Client: What surface of L-rhamnose mutarotase does this nanobody cover?

The target sequence is: MKRKAFLIESKPGLSEEYKKRHNPIWPELKQELKKHGVCNYSIFLHENSESLFGYFEVEDEALFEKLGESEVMQQWWGYMTEVLVCESDQSLKAKEEMLSEVFHLD

The starting nanobody is: EVQLVESGGGLVQPGGSLTLSCAASGFTLSSYAMAWYRQAPGKKRELVAGITKRGGAFYMDSVKGRFTISRDNAKNSVYLQMNSLRAEDTAVYYCATIEFKVSLSGGSGEVDLWGQGTLVTVSS

Predicted structure:
Amino acid sequence: MKRKAFLIESKPGLSEEYKKRHNPIWPELKQELKKHGVCNYSIFLHENSESLFGYFEVEDEALFEKLGESEVMQQWWGYMTEVLVCESDQSLKAKEEMLSEVFHLD
Amino acid sequence: EVQLVESGGGLVQPGGSLTLSCAASGFTLSSYAMAWYRQAPGKKRELVAGITKRGGAFYMDSVKGRFTISRDNAKNSVYLQMNSLRAEDTAVYYCATIEFKVSLSGGSGEVDLWGQGTLVTVSS
């Protein structure tokens, strides 16, 4: 089991919509994430900056990497570009920073 | 030579309809996700709609319910059906190939290839 964390930003004023789109998450997306070994997935909002901290665990990194070919995952990524700060106006890729683990307690 | 060529643009009245086409040459579209972008005068280019390799569509809120993206892999083409057109839909429309990479943070597509664009003008 590998622990992973990321930092992203919602667009100004759109963190509420970001939350709404995850609550509930699409049932088909939930199944795809579980199928690819994603578990213990939580996303936290720092409201002052509209930064979003995500934590998740993966059982198998090779299986996780196959999410890139998932049809429903690609639809989700396109759908979410409206509310996220992306690398450019012409990108569907969120401006994402993967974070280093500095402490863990079982 | 690989390229994407858009067609079907023109002048249309508000409330009207147009169908845009995007034909690929030099490569096979069936291996790619595709998207339509648009750029209005004085504005940045923006995503309009996208379609996965197997036909799953996604739309920006500004066009949802009015526009439909589709693909015909046998004709190596992607289409954008635009209904109930408004003045704010006036733009140059571009098709593009999209490559997705794994990410859970949301949004994970990069444009690999752009078409040359086709102008849509919505005016009385």

Consultant: It covers a helical face, adjoining strands and a loop. The binder's CDR2 meets the helix around target E71 and Q75, its CDR3 reaches past target W77 to the strands, and its framework lies against target D89, Q90 and L92. Numbering is sequential along each chain, with no antibody scheme. All structures and binding effects here are computed, not measured.

Client: What does G55K+S108W+G109L do?

Consultant: Predicted affinity falls. Binder S108 and G109 formed backbone hydrogen bonds with target L92. Both bonds disappear, although W108 now rests on target K93 and L109 on G78 and L92. Framework contacts with target Q90 also go, while binder position 55 stays peripheral. The start remains the working design.

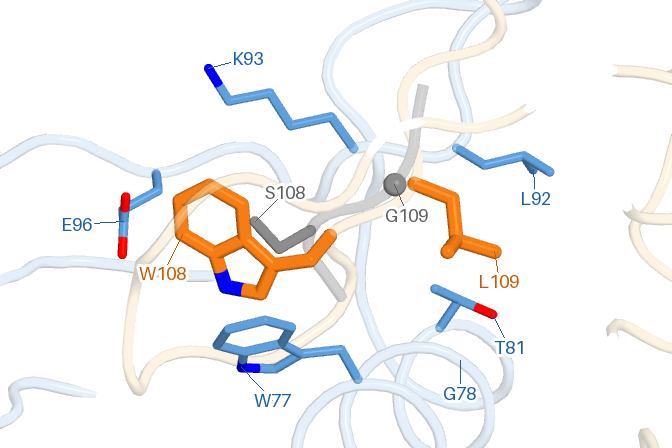
G109L and S108W near target W77, L92 and K93, with old side chains gray, new ones orange and target residues blue. Throughout, dashed lines are the polar contacts of just the one model drawn; the description keeps to bonds found in a majority of the models.

Client: And G55A+S103G?

Consultant: Predicted affinity is about level, so neither mutation is kept. Binder A55 only grazes target E71, and G103 gives up hydrogen bonds to target W77 and E96, suggesting those bonds are dispensable here.

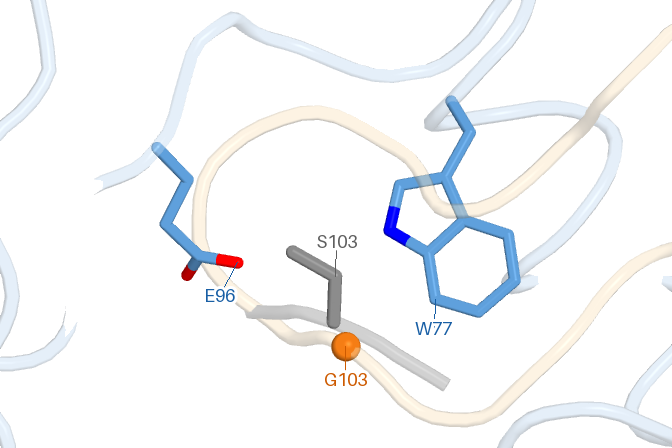
S103G beside target W77 and E96.

Client: How about G56L+L104Y?

Consultant: This candidate is expected to help and becomes the working design. Binder L56 lies against target E71, V72 and Q75, where glycine made little contact. Binder Y104 keeps target F56 and F64 but exchanges V38 and Y41 for K4 and M98. Both larger side chains may bury more surface, though neither can be credited alone.

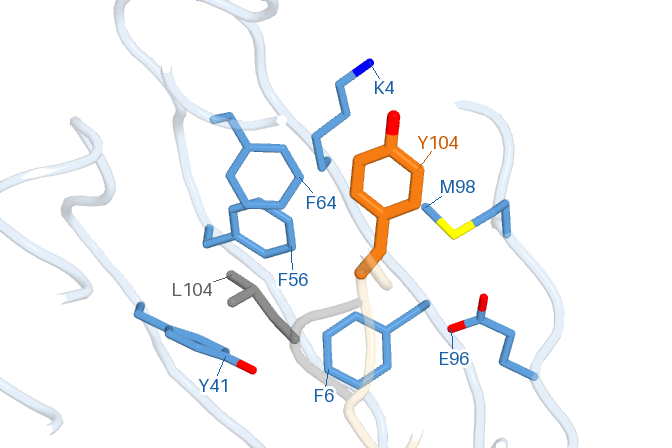
L104Y among target K4, Y41, F56, F64 and M98.

Client: What happens with Y104L+G107I+G109I?

Consultant: Predicted affinity falls sharply, and no reliable binding arrangement emerges. Binder G107 and G109 had bonded through their backbones to target A94 and L92. Branched isoleucines might distort that stretch, but the reversal at 104 confounds the explanation.

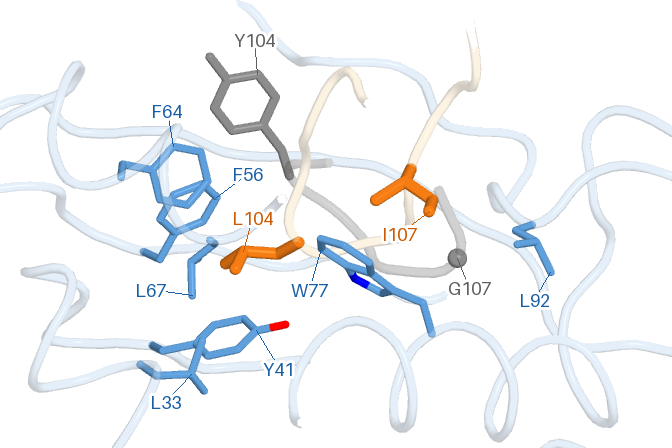
Y104L and G107I with target F56, F64 and W77.

Client: And K101L+G107M+G109E?

Consultant: It is expected to hurt badly. Binder L101 has no lasting contact. M107 trades the backbone bond to target A94 for contacts with G68, M73, Q74 and W77, while binder E109 meets target S91 and L92. The nanobody shifts, and its Y37 leaves target Q90. Every candidate so far replacing G109 has suffered, so glycine may matter there.

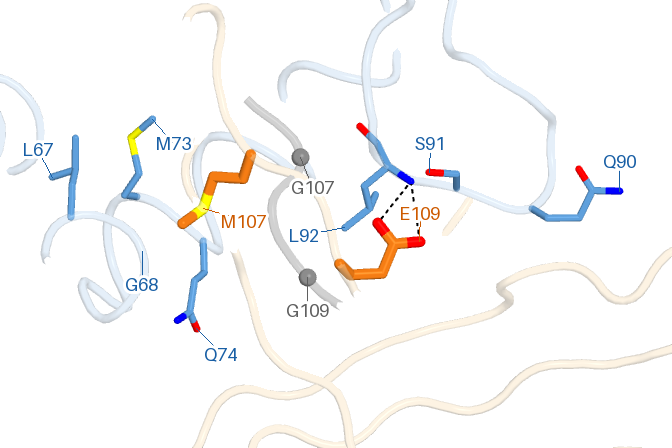
G107M and G109E near target M73, Q74 and L92, with the old binder laid onto the new pose.

Client: What about T52R+S103L?

Consultant: Predicted affinity drops steeply, leaving no trustworthy model of the complex. Binder T52 and S103 had hydrogen-bonded to target E71 and E96, respectively. Since glycine was tolerated at 103, added bulk or the loss of T52 seems likelier to blame than the missing serine bond.

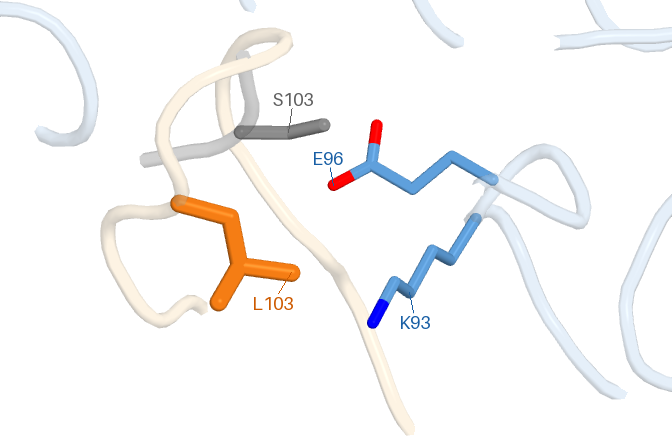
S103L near target K93 and E96.

Client: How does S103F+G106I+E110H fare?

Consultant: A large loss of affinity is predicted. Binder F103 and H110 lose hydrogen bonds to target E96 and S91, and binder I106 merely brushes target Y41 and W77. Removing the negative charge near target E87 apparently cannot compensate.

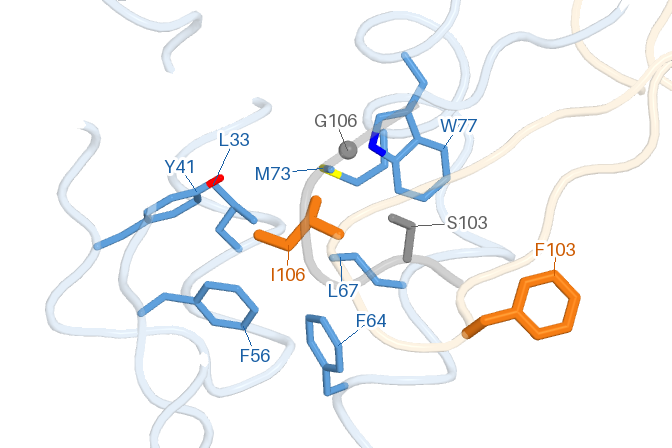
G106I and S103F near target Y41, F64 and W77, with the old binder laid onto the new pose.

Client: And F58Q+F100H+G106S?

Consultant: This is expected to hurt greatly, and the binder's placement becomes uncertain. Its F58 had covered target Q75 and G78, and its F100 target Q74, W77 and L92, while its G106 hardly made contact. More polar replacements may suit those surfaces poorly.

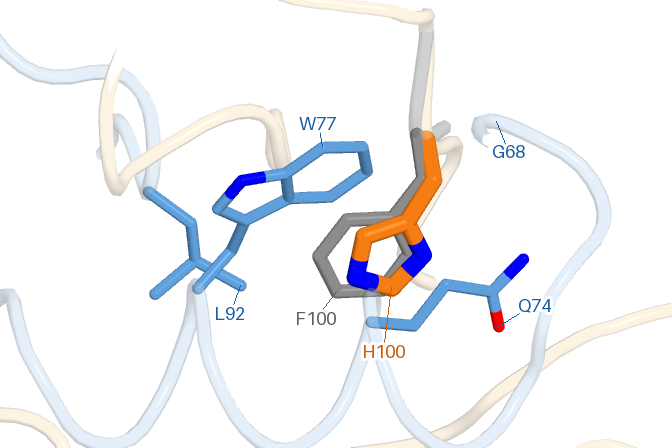
F100H near target Q74, W77 and L92.

Client: What does F100W+V102N+G107Y do?

Consultant: Predicted affinity rises, and all three mutations enter the working design. Binder W100 retains phenylalanine's partners and adds target K93. Binder Y107 gives up the backbone bond to target A94 to lie against G68 and W77. This extra aromatic surface plausibly outweighs binder N102 drawing away from target F64 and E65.

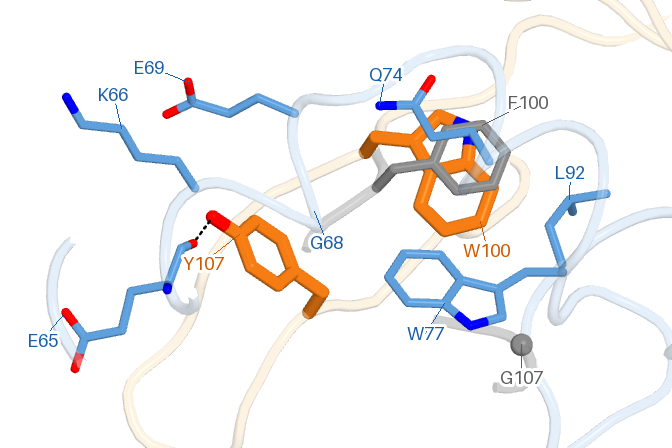
F100W and G107Y around target G68, Q74, W77 and L92.

Client: How about R54G+F58T+Y107E?

Consultant: Predicted affinity falls a long way, and the binder shifts. Its G54 loses arginine's salt bridge to target E71, its T58 keeps target Y79 but not Q75 or G78, and its E107 finds no stable partner. Losing both aromatic rings may be the main cost.

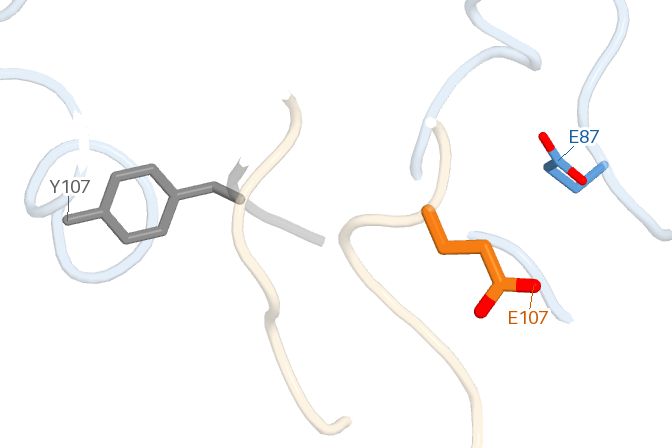
Y107E and target E87, with the old binder laid onto the new pose.

Client: And F58N+Y107Q?

Consultant: The pair is expected to hurt severely, with no dependable structure to inspect. Polar amides replace the binder rings that covered target Q75, G78 and Y79 on one side and G68 and W77 on the other. At least one position probably needs a hydrophobic side chain.

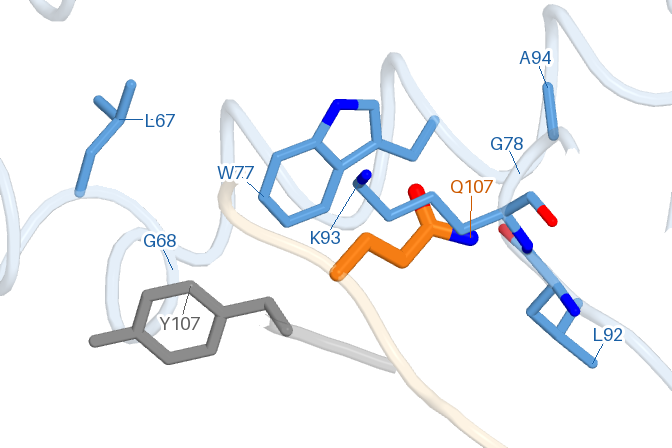
Y107Q near target G68 and W77, with the candidate laid onto the earlier design's pose.

Client: What about L56G+Y107V+V111N?

Consultant: Expected affinity hardly changes, so the working design stays. Binder G56 loses leucine's contact with target E71 and V72, and N111 loses a backbone bond to target Q90. In the shifted complex, however, binder V107 meets target M73 and W77, and binder Y37 regains target Q90. Gains and losses may cancel.

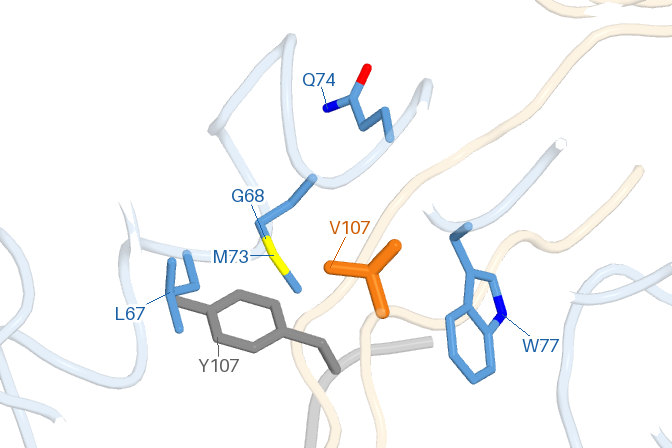
Y107V near target M73 and W77, with the old binder laid onto the new pose.

Client: And K53R+A57N?

Consultant: Predicted affinity holds steady, and neither is adopted. Binder R53 gains a salt bridge to target E71 without evident benefit. Binder position 57 still bonds to target Q75 through its backbone, which may explain why its side chain matters little.

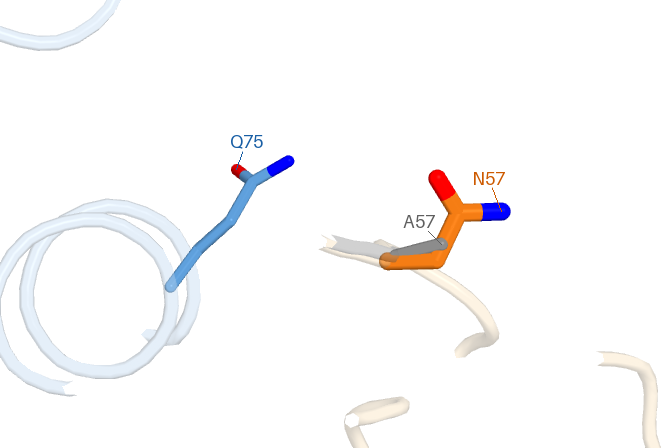
A57N beside target Q75.

Client: What happens with F58Y+Y59F?

Consultant: The swap is predicted to be neutral and is not carried forward. Binder Y58 covers target Q75, G78 and Y79 just as phenylalanine did, and position 59 still only skims target Y79. Either ring seems to serve.

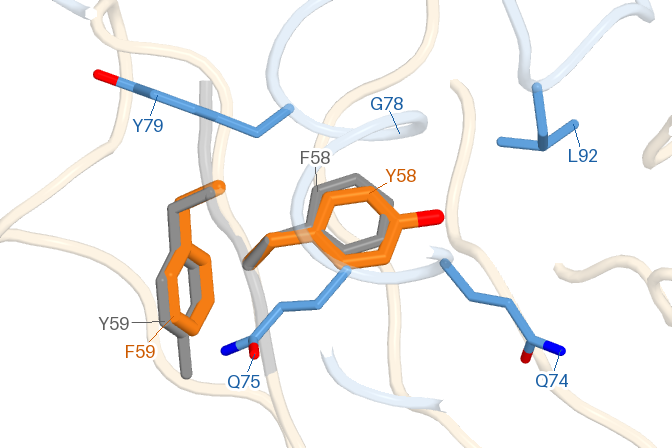
F58Y and Y59F near target Q75, G78 and Y79.

Client: How does R54G+Y107L fare?

Consultant: Predicted affinity rises, making this the working design. Binder L107 keeps target G68 and W77, adds M73 and Q74, and hydrogen-bonds to W77 through its own backbone. Framework contacts with target D89 and Q90 return. Binder G54 loses the salt bridge to target E71 but preserves its backbone bond. Leucine's fit may drive the gain, though the mutations are not separated.

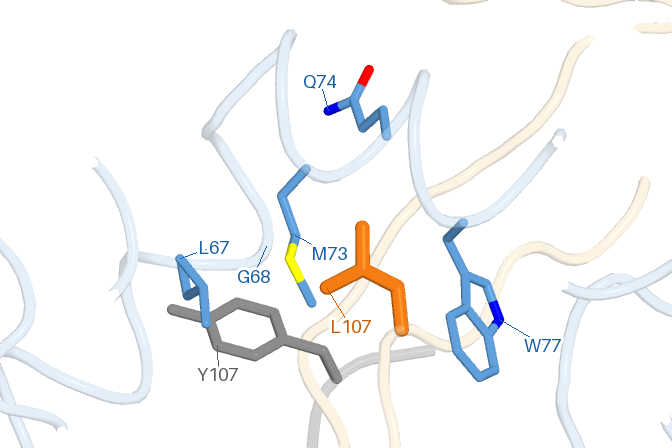
Y107L among target G68, M73, Q74 and W77, with the old binder laid onto the new pose.

Client: And I98G+S105P?

Consultant: It is expected to hurt substantially. Binder G98 no longer reaches target L92. Proline at 105 has neither a hydroxyl nor a backbone NH, and it loses serine's hydrogen bonds to target E96 along with contact to I8. Either mutation could be responsible.

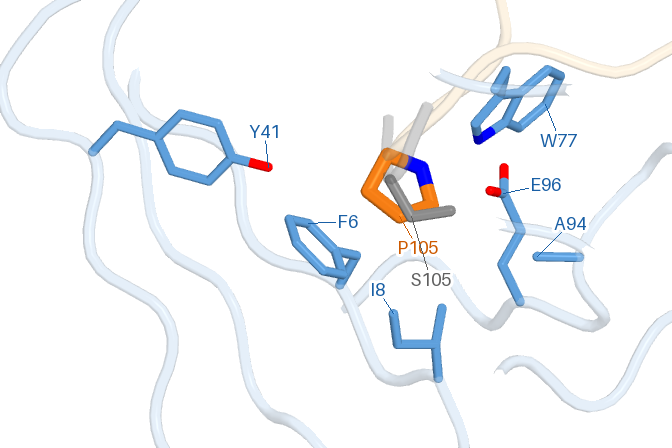
S105P near target F6, I8 and E96.

Client: What about F58I+S105N?

Consultant: Predicted affinity plunges, and the nanobody cannot be placed with confidence. Isoleucine may not replace binder F58's flat ring against target Q75 and G78. Asparagine may also be too large for binder S105's place beside target F6, I8 and E96.

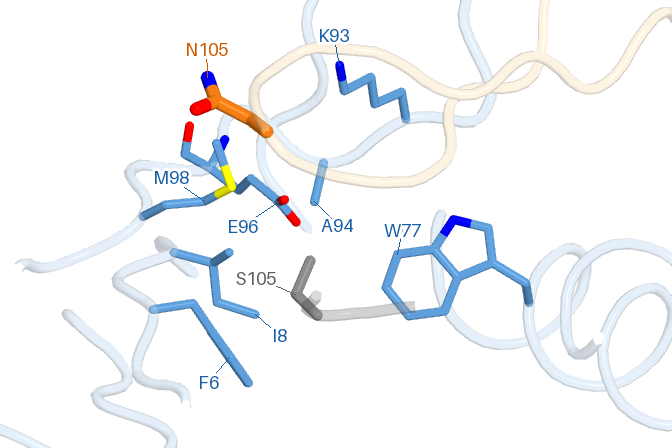
S105N near target F6, I8 and E96, with the candidate laid onto the earlier design's pose.

Client: Which design is best overall?

Consultant: The one carrying R54G+G56L+F100W+V102N+L104Y+G107L. Its predicted affinity is far above the start's, and its interface is modelled with confidence.

Its sequence is: EVQLVESGGGLVQPGGSLTLSCAASGFTLSSYAMAWYRQAPGKKRELVAGITKGGLAFYMDSVKGRFTISRDNAKNSVYLQMNSLRAEDTAVYYCATIEWKNSYSGLSGEVDLWGQGTLVTVSS

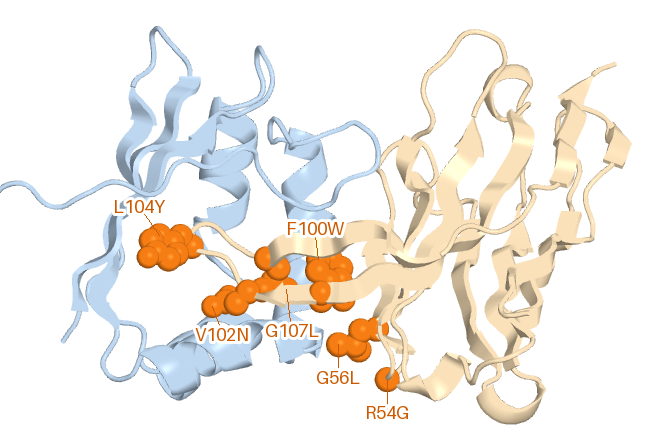
The whole final complex, with the target pale blue, the binder pale orange and side chains that differ from the start as orange spheres.

Client: What does this target want from a binder?

Consultant: The predictions favor hydrophobic coverage around target W77, from tryptophan at binder position 100 and leucine at 107. They also favor binder Y104 against the strands, and binder L56 and a phenylalanine or tyrosine at 58 against the helix. Small binder residues T52, S105 and G109 supply hydrogen bonds to target E71, E96 and L92, while binder I98 helps cover that leucine.

They disfavor candidates that remove the ring at 58, put glutamate or glutamine at 107, or enlarge those small residues. Extra salt bridges to target E71 appear unnecessary. Because the mutations come in groups, each of these preferences remains an inference.